Engineer: The target is a HAD superfamily hydrolase from Methanocella: MLVFYGQGAYNKFMAQRTRAVIVDIDNTTLSCDQRRAALCAEVAGRPVLEDDVRQDLYCARLLTSAQQASYFDAFLSTRLMFMDQPYPCAAETLEAVRSSGARIIFLSGRFLRPVDKSKATLQFMRQYGIFKEGDIAIFKPSMDVFDFDFKAAEIESLKKEYEILWAIDDTPRSLRIFKQEGIYSIAITTSYPPARFDFADLIVDGWDEVLARIQRGELIV

The starting minibinder is: MRELERAIKKILGKKYPALYKKWFAYIDSLLDSPLSSIIEVLKEKLKTARKDFEEAGIPEKEIKDSIAMGKDLLKLIEKQYKKEQ

Predicted complex (target, then binder):
């Protein structure tokens, strides 16, 4: 049944909103583990493995107090961004979502500033088929905005414009926001073990499971 | 968590504006971990912070302010942890 619009306020409440999904970037669609390990190693002056940076509070375990600020300055820059790699099946799964007619909204704690970082991020995502024309990317506006406050505010705004089908993220902090907002929450265990996500609606270890569920009609698109 | 993040910004951002800016990314990253784990790590780091900063050549005033900020951060996180118990 089509819903026809007659007035601005009426159209806002009666309009069928564009279906959308919310997708994180860091350690959800692009692995940052190689870059994190390389930057930690550079700052610490000793080898650091990818597994070392996949643990809670890895900065505190690997770096002195003085080294931690230097590490984050480097990580938040474009330094070594070429080391980031797409997760298997991420591009294919996102294409299945696009083919269904749903909008993809990337909601990221990466900074909008400096402009060259957000542009480089999008260029890199396009190179791997993760970001495409018609997708939306939302970056954090400044360095002094906390991830939870940023994402909570953006989700509240997005819900007014879109029917949010589900959200996928690798961090418990972000996924608790989606859950609190009544959005079907998918945890991908790229950064934290499954035990951190006992509240999530779905826990996956990779995009292949997301894709399979979409193909079987077990996850809405 | 929004209350905690806003309290951190209000208190640390006001008392230590330059240091808060310098340390913000680290503070934000801490909040991805369980509060009990953050408390344990901050207590341990505060035990060695002066030595670590002195060895890195950090000026005495900045060392004092950084430790004070770390102690204030710890208090805020402890308050939130007790609230959630």
């Amino acid at each position: 049944m089509l819903v026809f619009y007659g007035q601005g306020a009426y159209n806002k409440f009666m309009a069928q909103r564009t279906r959308a999904v919310i997708v994180d970037i860091d350690n959800t669609t692009l692995s940052c583990d190689q870059r994190r390990a390389a930057l930690c190693a550079e700052v610490a002056g000793r080898p650091v493995l990818e597994d070392d940076v996949r643990q809670d509070l890895y900065c505190a375990r690997l770096l002195t107090s003085a080294q931690q600020a230097s590490y984050f300055d480097a990580f938040l820059s474009t330094r070594l961004m070429f080391m980031d790699q797409p997760y298997p099946c991420a591009a294919e799964t996102l294409e299945a979502v696009r083919s269904s007619g749903a909008r993809i909204i990337f909601l990221s704690g990466r900074f909008l500033r400096p402009v060259d970082k957000s542009k480089a991020t999008l260029q890199f995502m396009r190179q791997y088929g993760i970001f495409k024309e018609g997708d939306i990317a939302i970056f954090k506006p400044s360095m002094d905005v906390f991830d939870f406050d940023f994402k909570a505010a953006e989700i509240e705004s997005l819900k007014k414009e879109y029917e949010i089908l589900w959200a996928i993220d690798d961090t418990p902090r972000s996924l608790r926001i989606f859950k609190q907002e009544g959005i079907y929450s998918i945890a991908i265990t790229t950064s934290y073990p499954p035990a951190r996500f006992d509240f999530a609606d779905l826990i996956v270890d990779g995009w292949d499971e997301v894709l399979a569920r979409i193909q079987r009609g077990e996850l809405i698109v | 968590m929004r209350e905690l993040e806003r309290a951190i910004k209000k208190i640390l951002g006001k008392k230590y504006p330059a240091l808060y800016k310098k340390w913000f990314a680290y503070i934000d990253s801490l909040l991805d971990s369980p509060l009990s784990s953050i408390i344990e790590v901050l207590k341990e780091k505060l035990k060695t912070a002066r030595k670590d900063f002195e060895e890195a050549g950090i000026p005495e005033k900045e060392i004092k302010d950084s430790i004070a900020m770390g102690k204030d951060l710890l208090k805020l996180i402890e308050k939130q942890y007790k609230k959630e118990q």

Where do they meet?

Analyst: The binder's first helix lies against target Phe146, Phe148 and Asp149. Its second spans target Phe72, Phe146 and the charged Lys140, Asp147 and Arg173, while its third meets target Leu57 through Ala66. All structures and outcomes here are computed, not measured.

Engineer: Is I8W/D28Y a gain-of-binding mutant?

Analyst: No, predicted binding falls sharply. Binder Trp8 keeps isoleucine's contact with target Phe146. Tyr28, in the second helix, hydrogen-bonds to target Asp147 and Arg173 but gives up aspartate's salt bridges to Lys140 and Arg173. The lost charge may matter, though either mutation could be responsible.

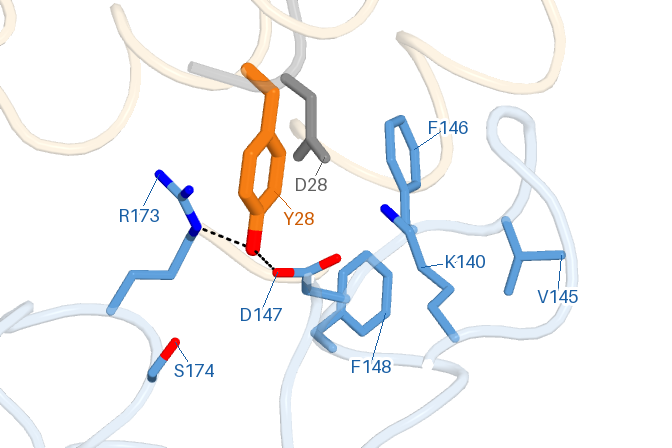
D28Y near target Lys140, Asp147 and Arg173, with the old side chain gray, the new one orange and target residues blue. Each close-up shows one of several predicted models, with close polar atoms joined by dashes; a bond that most other predictions lack is treated as absent in the text.

Engineer: Should I worry about M1F/A49N?

Analyst: No, it seems to leave predicted binding alone. At the binder's tip, Phe1 keeps methionine's contact with target Arg173 but loses Phe148. Asn49, in the third helix, hydrogen-bonds to target Ser65, which alanine only grazes.

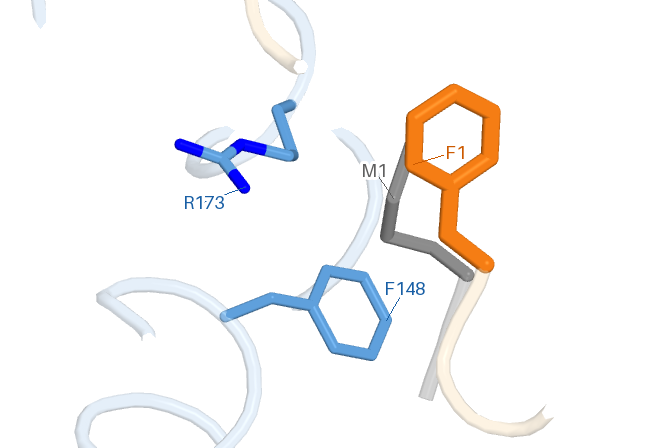
M1F beside target Phe148 and Arg173.

Engineer: Does binding survive R2F/D52N intact?

Analyst: Yes, the prediction hardly moves. Binder Phe2 stays on target Phe148, trading arginine's salt bridge with Asp149 for contact with Ile177. Asn52 rests on target Thr64 as aspartate does. Neither original charge appears essential.

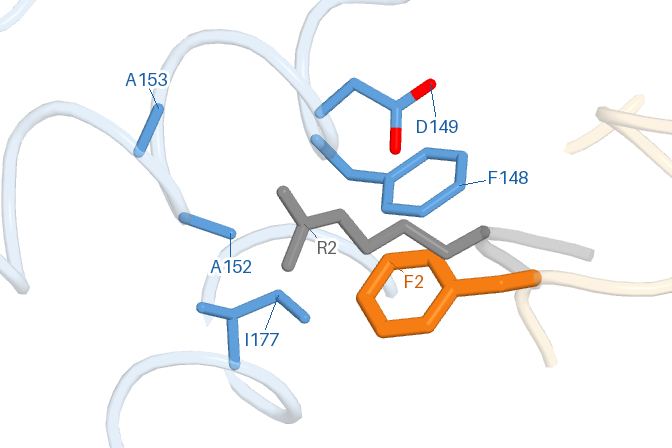
R2F near target Phe148, Asp149 and Ile177.

Engineer: Does D32W/K45L gain binding?

Analyst: No, it is predicted to lose binding. Ending the binder's second helix, Trp32 reaches target Asp147, Thr171 and Ser174 but forfeits aspartate's salt bridge with Arg173. Leu45 cannot make lysine's hydrogen bonds to the backbone of target Ala60 and Leu63. Either loss could contribute.

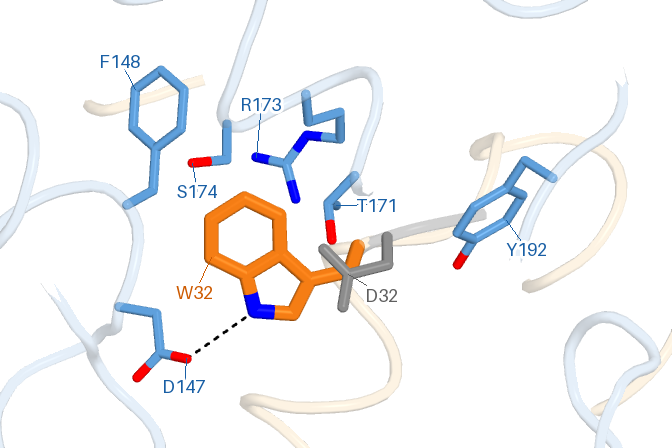
D32W among target Asp147, Thr171, Arg173 and Ser174.

Engineer: Might L31K/D52M wreck binding?

Analyst: Yes, predicted binding is far worse, and there is no reliable arrangement from which to read new contacts. In the parent sequence, Leu31 lies against target Phe146 and Arg173, and Asp52 against Thr64. Lysine might be repelled by that arginine, but Met52 could also contribute.

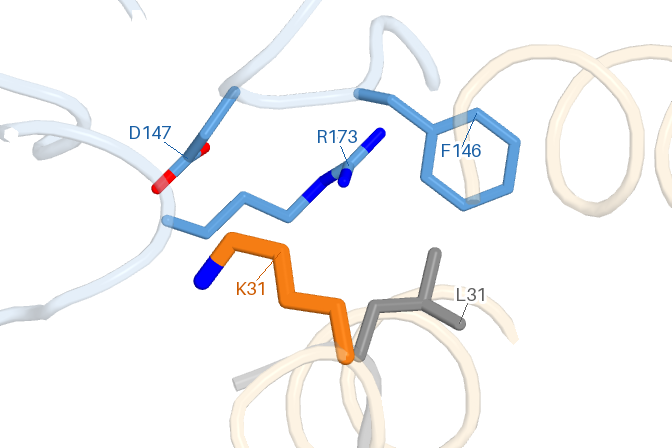
L31K with target Phe146, Asp147 and Arg173.

Engineer: Does binding hold up with A25F/A56L?

Analyst: No, it weakens greatly in the prediction. Binder Phe25 adds target Phe75 to alanine's contacts with Phe72 and Leu76, and binder Leu56 settles on target Ala66, previously only brushed. The added contacts don't explain the drop, though crowding is possible.

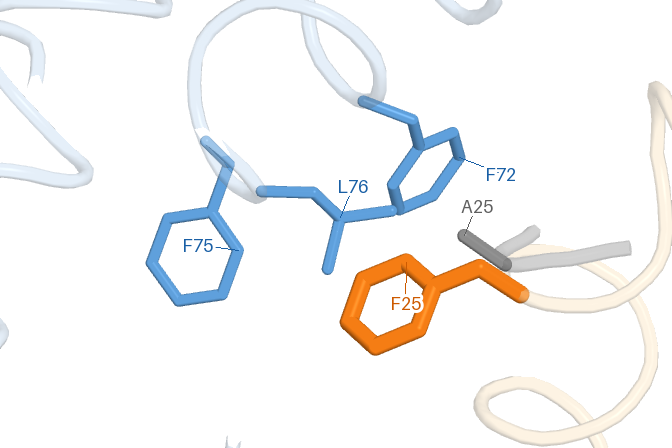
A25F against target Phe72, Phe75 and Leu76.

Engineer: Would W23Y/Y26L count as a gain?

Analyst: Yes, it is predicted to gain binding and becomes the parent sequence. In the binder's second helix, Tyr23 keeps tryptophan's contact with target Ala69 and adds Ser65. Leu26 loses tyrosine's hydrogen bond to target Gln68 but still touches Gln68 and Phe72. Smaller side chains may fit better here, though neither mutation is tested alone.

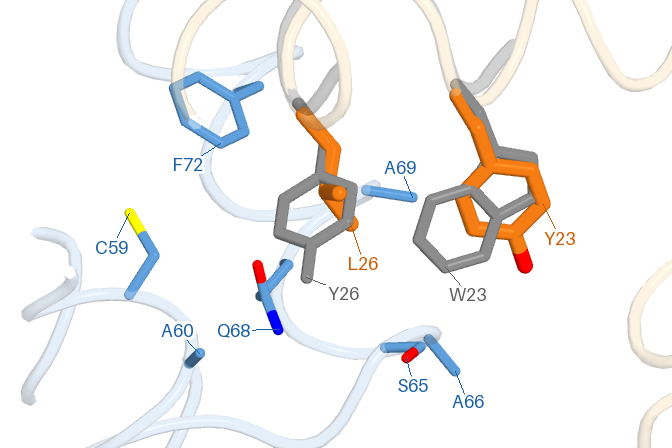
W23Y/Y26L facing target Ser65, Gln68, Ala69 and Phe72.

Engineer: Is L31E/D52F cause for concern?

Analyst: Yes, binding is predicted to worsen greatly. Binder Glu31 forms a salt bridge with target Arg173 but leaves Phe146, and binder Glu5 loses its own bridge to that arginine. Phe52 stays on target Thr64. Both charges at 31 fare poorly, suggesting a hydrophobic preference, but each comes with a bulkier residue at 52.

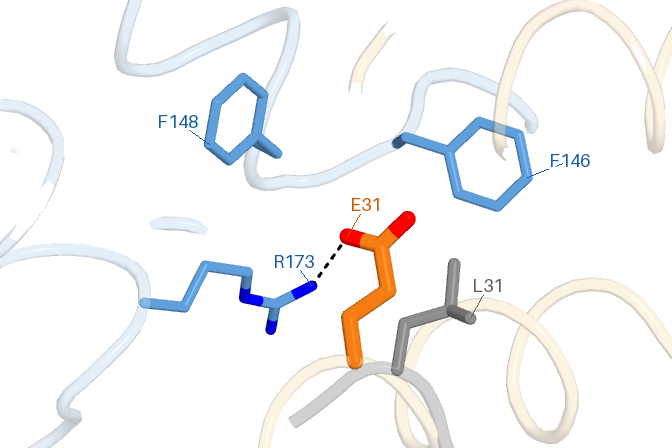
L31E near target Phe146 and Arg173.

Engineer: Does binding come through Y23F/D28R intact?

Analyst: No, predicted binding weakens. Binder Phe23 keeps target Ala69 but loses Ser65. Arg28 pairs with target Asp147, yet drops aspartate's bridges to Lys140 and Arg173 and puts positive charge near Lys140. As with Tyr28, the missing acid is a plausible cause.

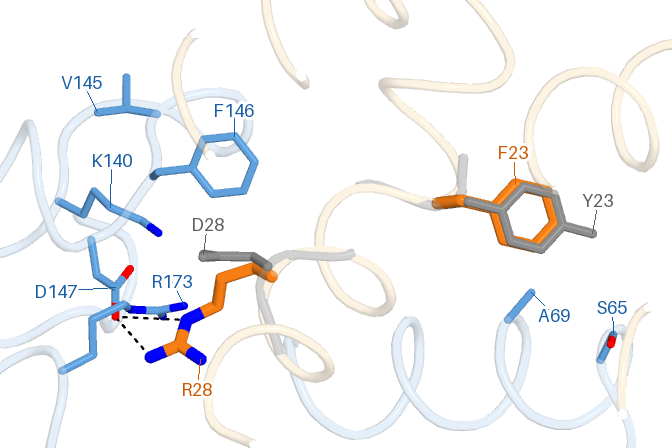
Y23F/D28R with target Ser65, Ala69, Lys140, Asp147 and Arg173.

Engineer: Is L26F/K45Q a gain-of-binding mutant?

Analyst: No, it is predicted to be neutral. Binder Phe26 adds target Cys59 and Ala60 to leucine's contacts. Gln45 keeps lysine's hydrogen bond to the backbone of target Ala60 but loses the one to Leu63. The effects may cancel.

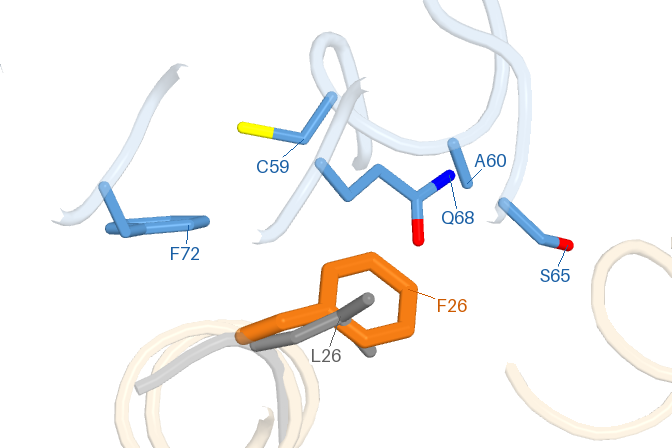
L26F among target Cys59, Ala60, Gln68 and Phe72.

Engineer: Should E5Q/S29Y worry me?

Analyst: No, predicted binding stays about level. Binder Gln5 replaces a salt bridge to target Arg173 with hydrogen bonds to Arg173 and Asp149, but loses Phe148. Tyr29 keeps serine's contact with target Phe72 and reaches Leu57, Tyr58 and Cys59, hydrogen-bonding to the backbone.

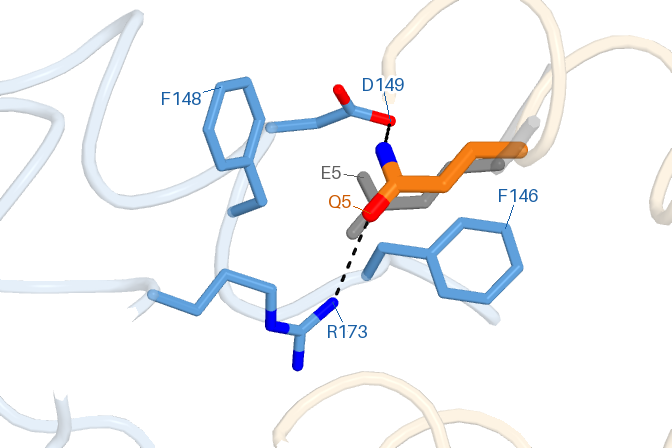
E5Q near target Phe146, Phe148, Asp149 and Arg173.

Engineer: Does binding survive L26F/I58F?

Analyst: Yes, it is predicted to improve, making this the parent sequence. Binder Phe26 adds target Ala60 to its Gln68 and Phe72 contacts. In a binder loop, Phe58 reaches target Ala66, where isoleucine makes no lasting contact. Since L26F/K45Q is neutral, Phe58, the retained Lys45 or both may make the difference.

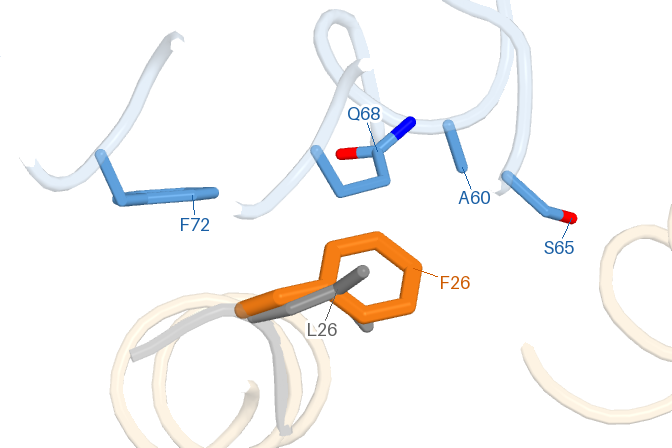
L26F against target Ala60, Gln68 and Phe72.

Engineer: Does F26I/S33R add binding?

Analyst: No, it brings a large predicted loss. Binder Ile26 trades target Ala60 for Ala69, while neighboring Lys22 and Tyr23 each lose a contact. In the following loop, Arg33 turns serine's hydrogen bond with target Asp56 into a salt bridge and reaches Tyr192. Poorer packing at 26, or arginine's bulk, may outweigh that.

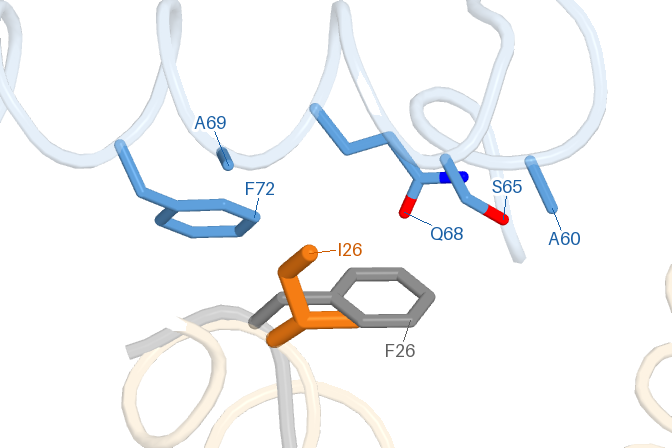
F26I near target Ala60, Gln68, Ala69 and Phe72.

Engineer: Could S29Y/D32E damage binding?

Analyst: The prediction shows little change. Binder Tyr29 again reaches target Leu57 through Cys59. Glu32 exchanges aspartate's salt bridge with target Arg173 for a hydrogen bond to its backbone and touches Thr171. Binder Asp28 also loses its Arg173 bridge, so gains and losses may balance.

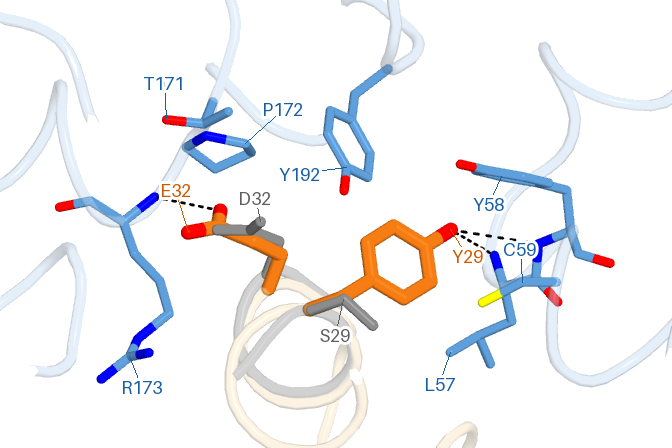
S29Y/D32E with target Leu57, Tyr58, Cys59, Thr171 and Arg173.

Engineer: Does F26T/D32L leave binding intact?

Analyst: No, modelled binding is much weaker. Binder Thr26 loses target Ala60, and Leu32 loses the salt bridge to target Arg173. Threonine, like isoleucine, branches near the backbone and may suit this helix poorly, though the missing acid could matter too.

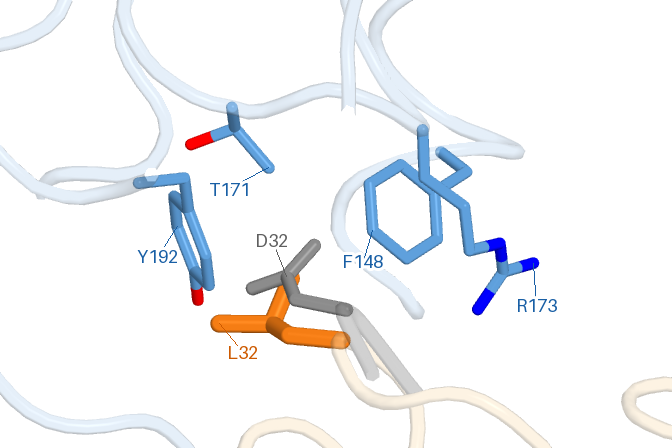
D32L near target Thr171, Arg173 and Tyr192.

Engineer: Should R2L/Y23I be considered a gain?

Analyst: No, predicted binding drops steeply. Binder Leu2 keeps arginine's contact with target Phe148, but Ile23 loses tyrosine's contact with target Gln68 and scarcely reaches Ala69. Since an earlier mutant tolerates phenylalanine at 2, the lost ring at 23 is the likelier cause.

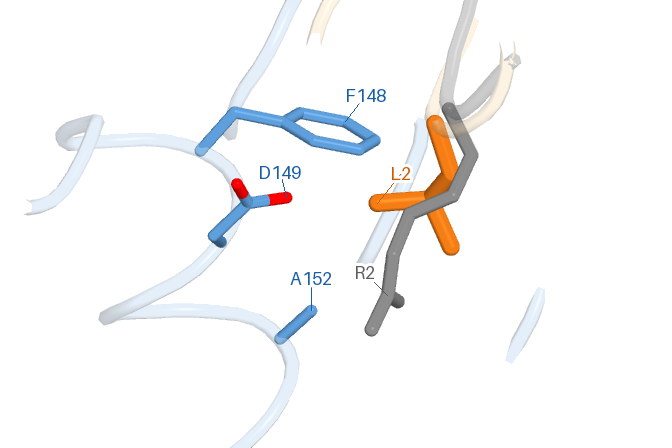
R2L beside target Phe148, Asp149 and Ala152.

Engineer: Which design is best overall?

Analyst: The one carrying W23Y/Y26F/I58F, with a confidently modelled interface and far better predicted binding than the start: MRELERAIKKILGKKYPALYKKYFAFIDSLLDSPLSSIIEVLKEKLKTARKDFEEAGFPEKEIKDSIAMGKDLLKLIEKQYKKEQ

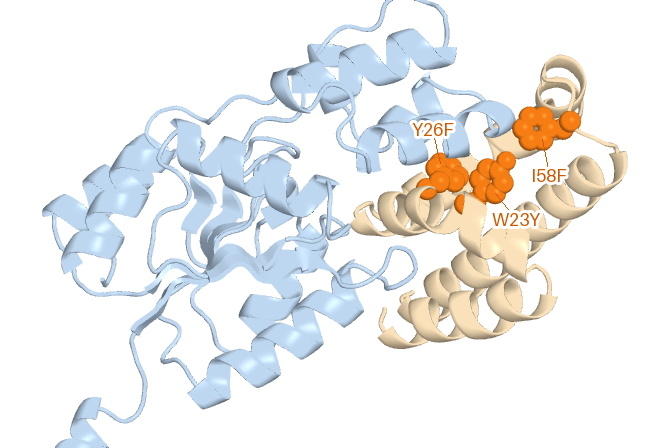
The whole final complex, target pale blue and binder pale orange, with side chains that differ from the start as orange spheres.

Engineer: What does this target want from a binder?

Analyst: The predictions favor a second helix that covers both its hydrophobic patches. On the target's helical side, that means tyrosine at binder position 23, phenylalanine or leucine at 26 and a small Ala25, supported by Phe58 on target Ala66 and Lys45 bonding to the target backbone. Around target Phe146, the best design keeps hydrophobic Ile8, Phe24 and Leu31, with acids at 28 and 32 facing the basic Lys140 and Arg173 region.

Mutations come in pairs, so individual preferences remain inferences. Still, the predictions argue against charge at 31, losing either acid, isoleucine at 23, isoleucine or threonine at 26, and added bulk at 25, 52 or 56. Extra contacts alone are no guarantee of better predicted binding.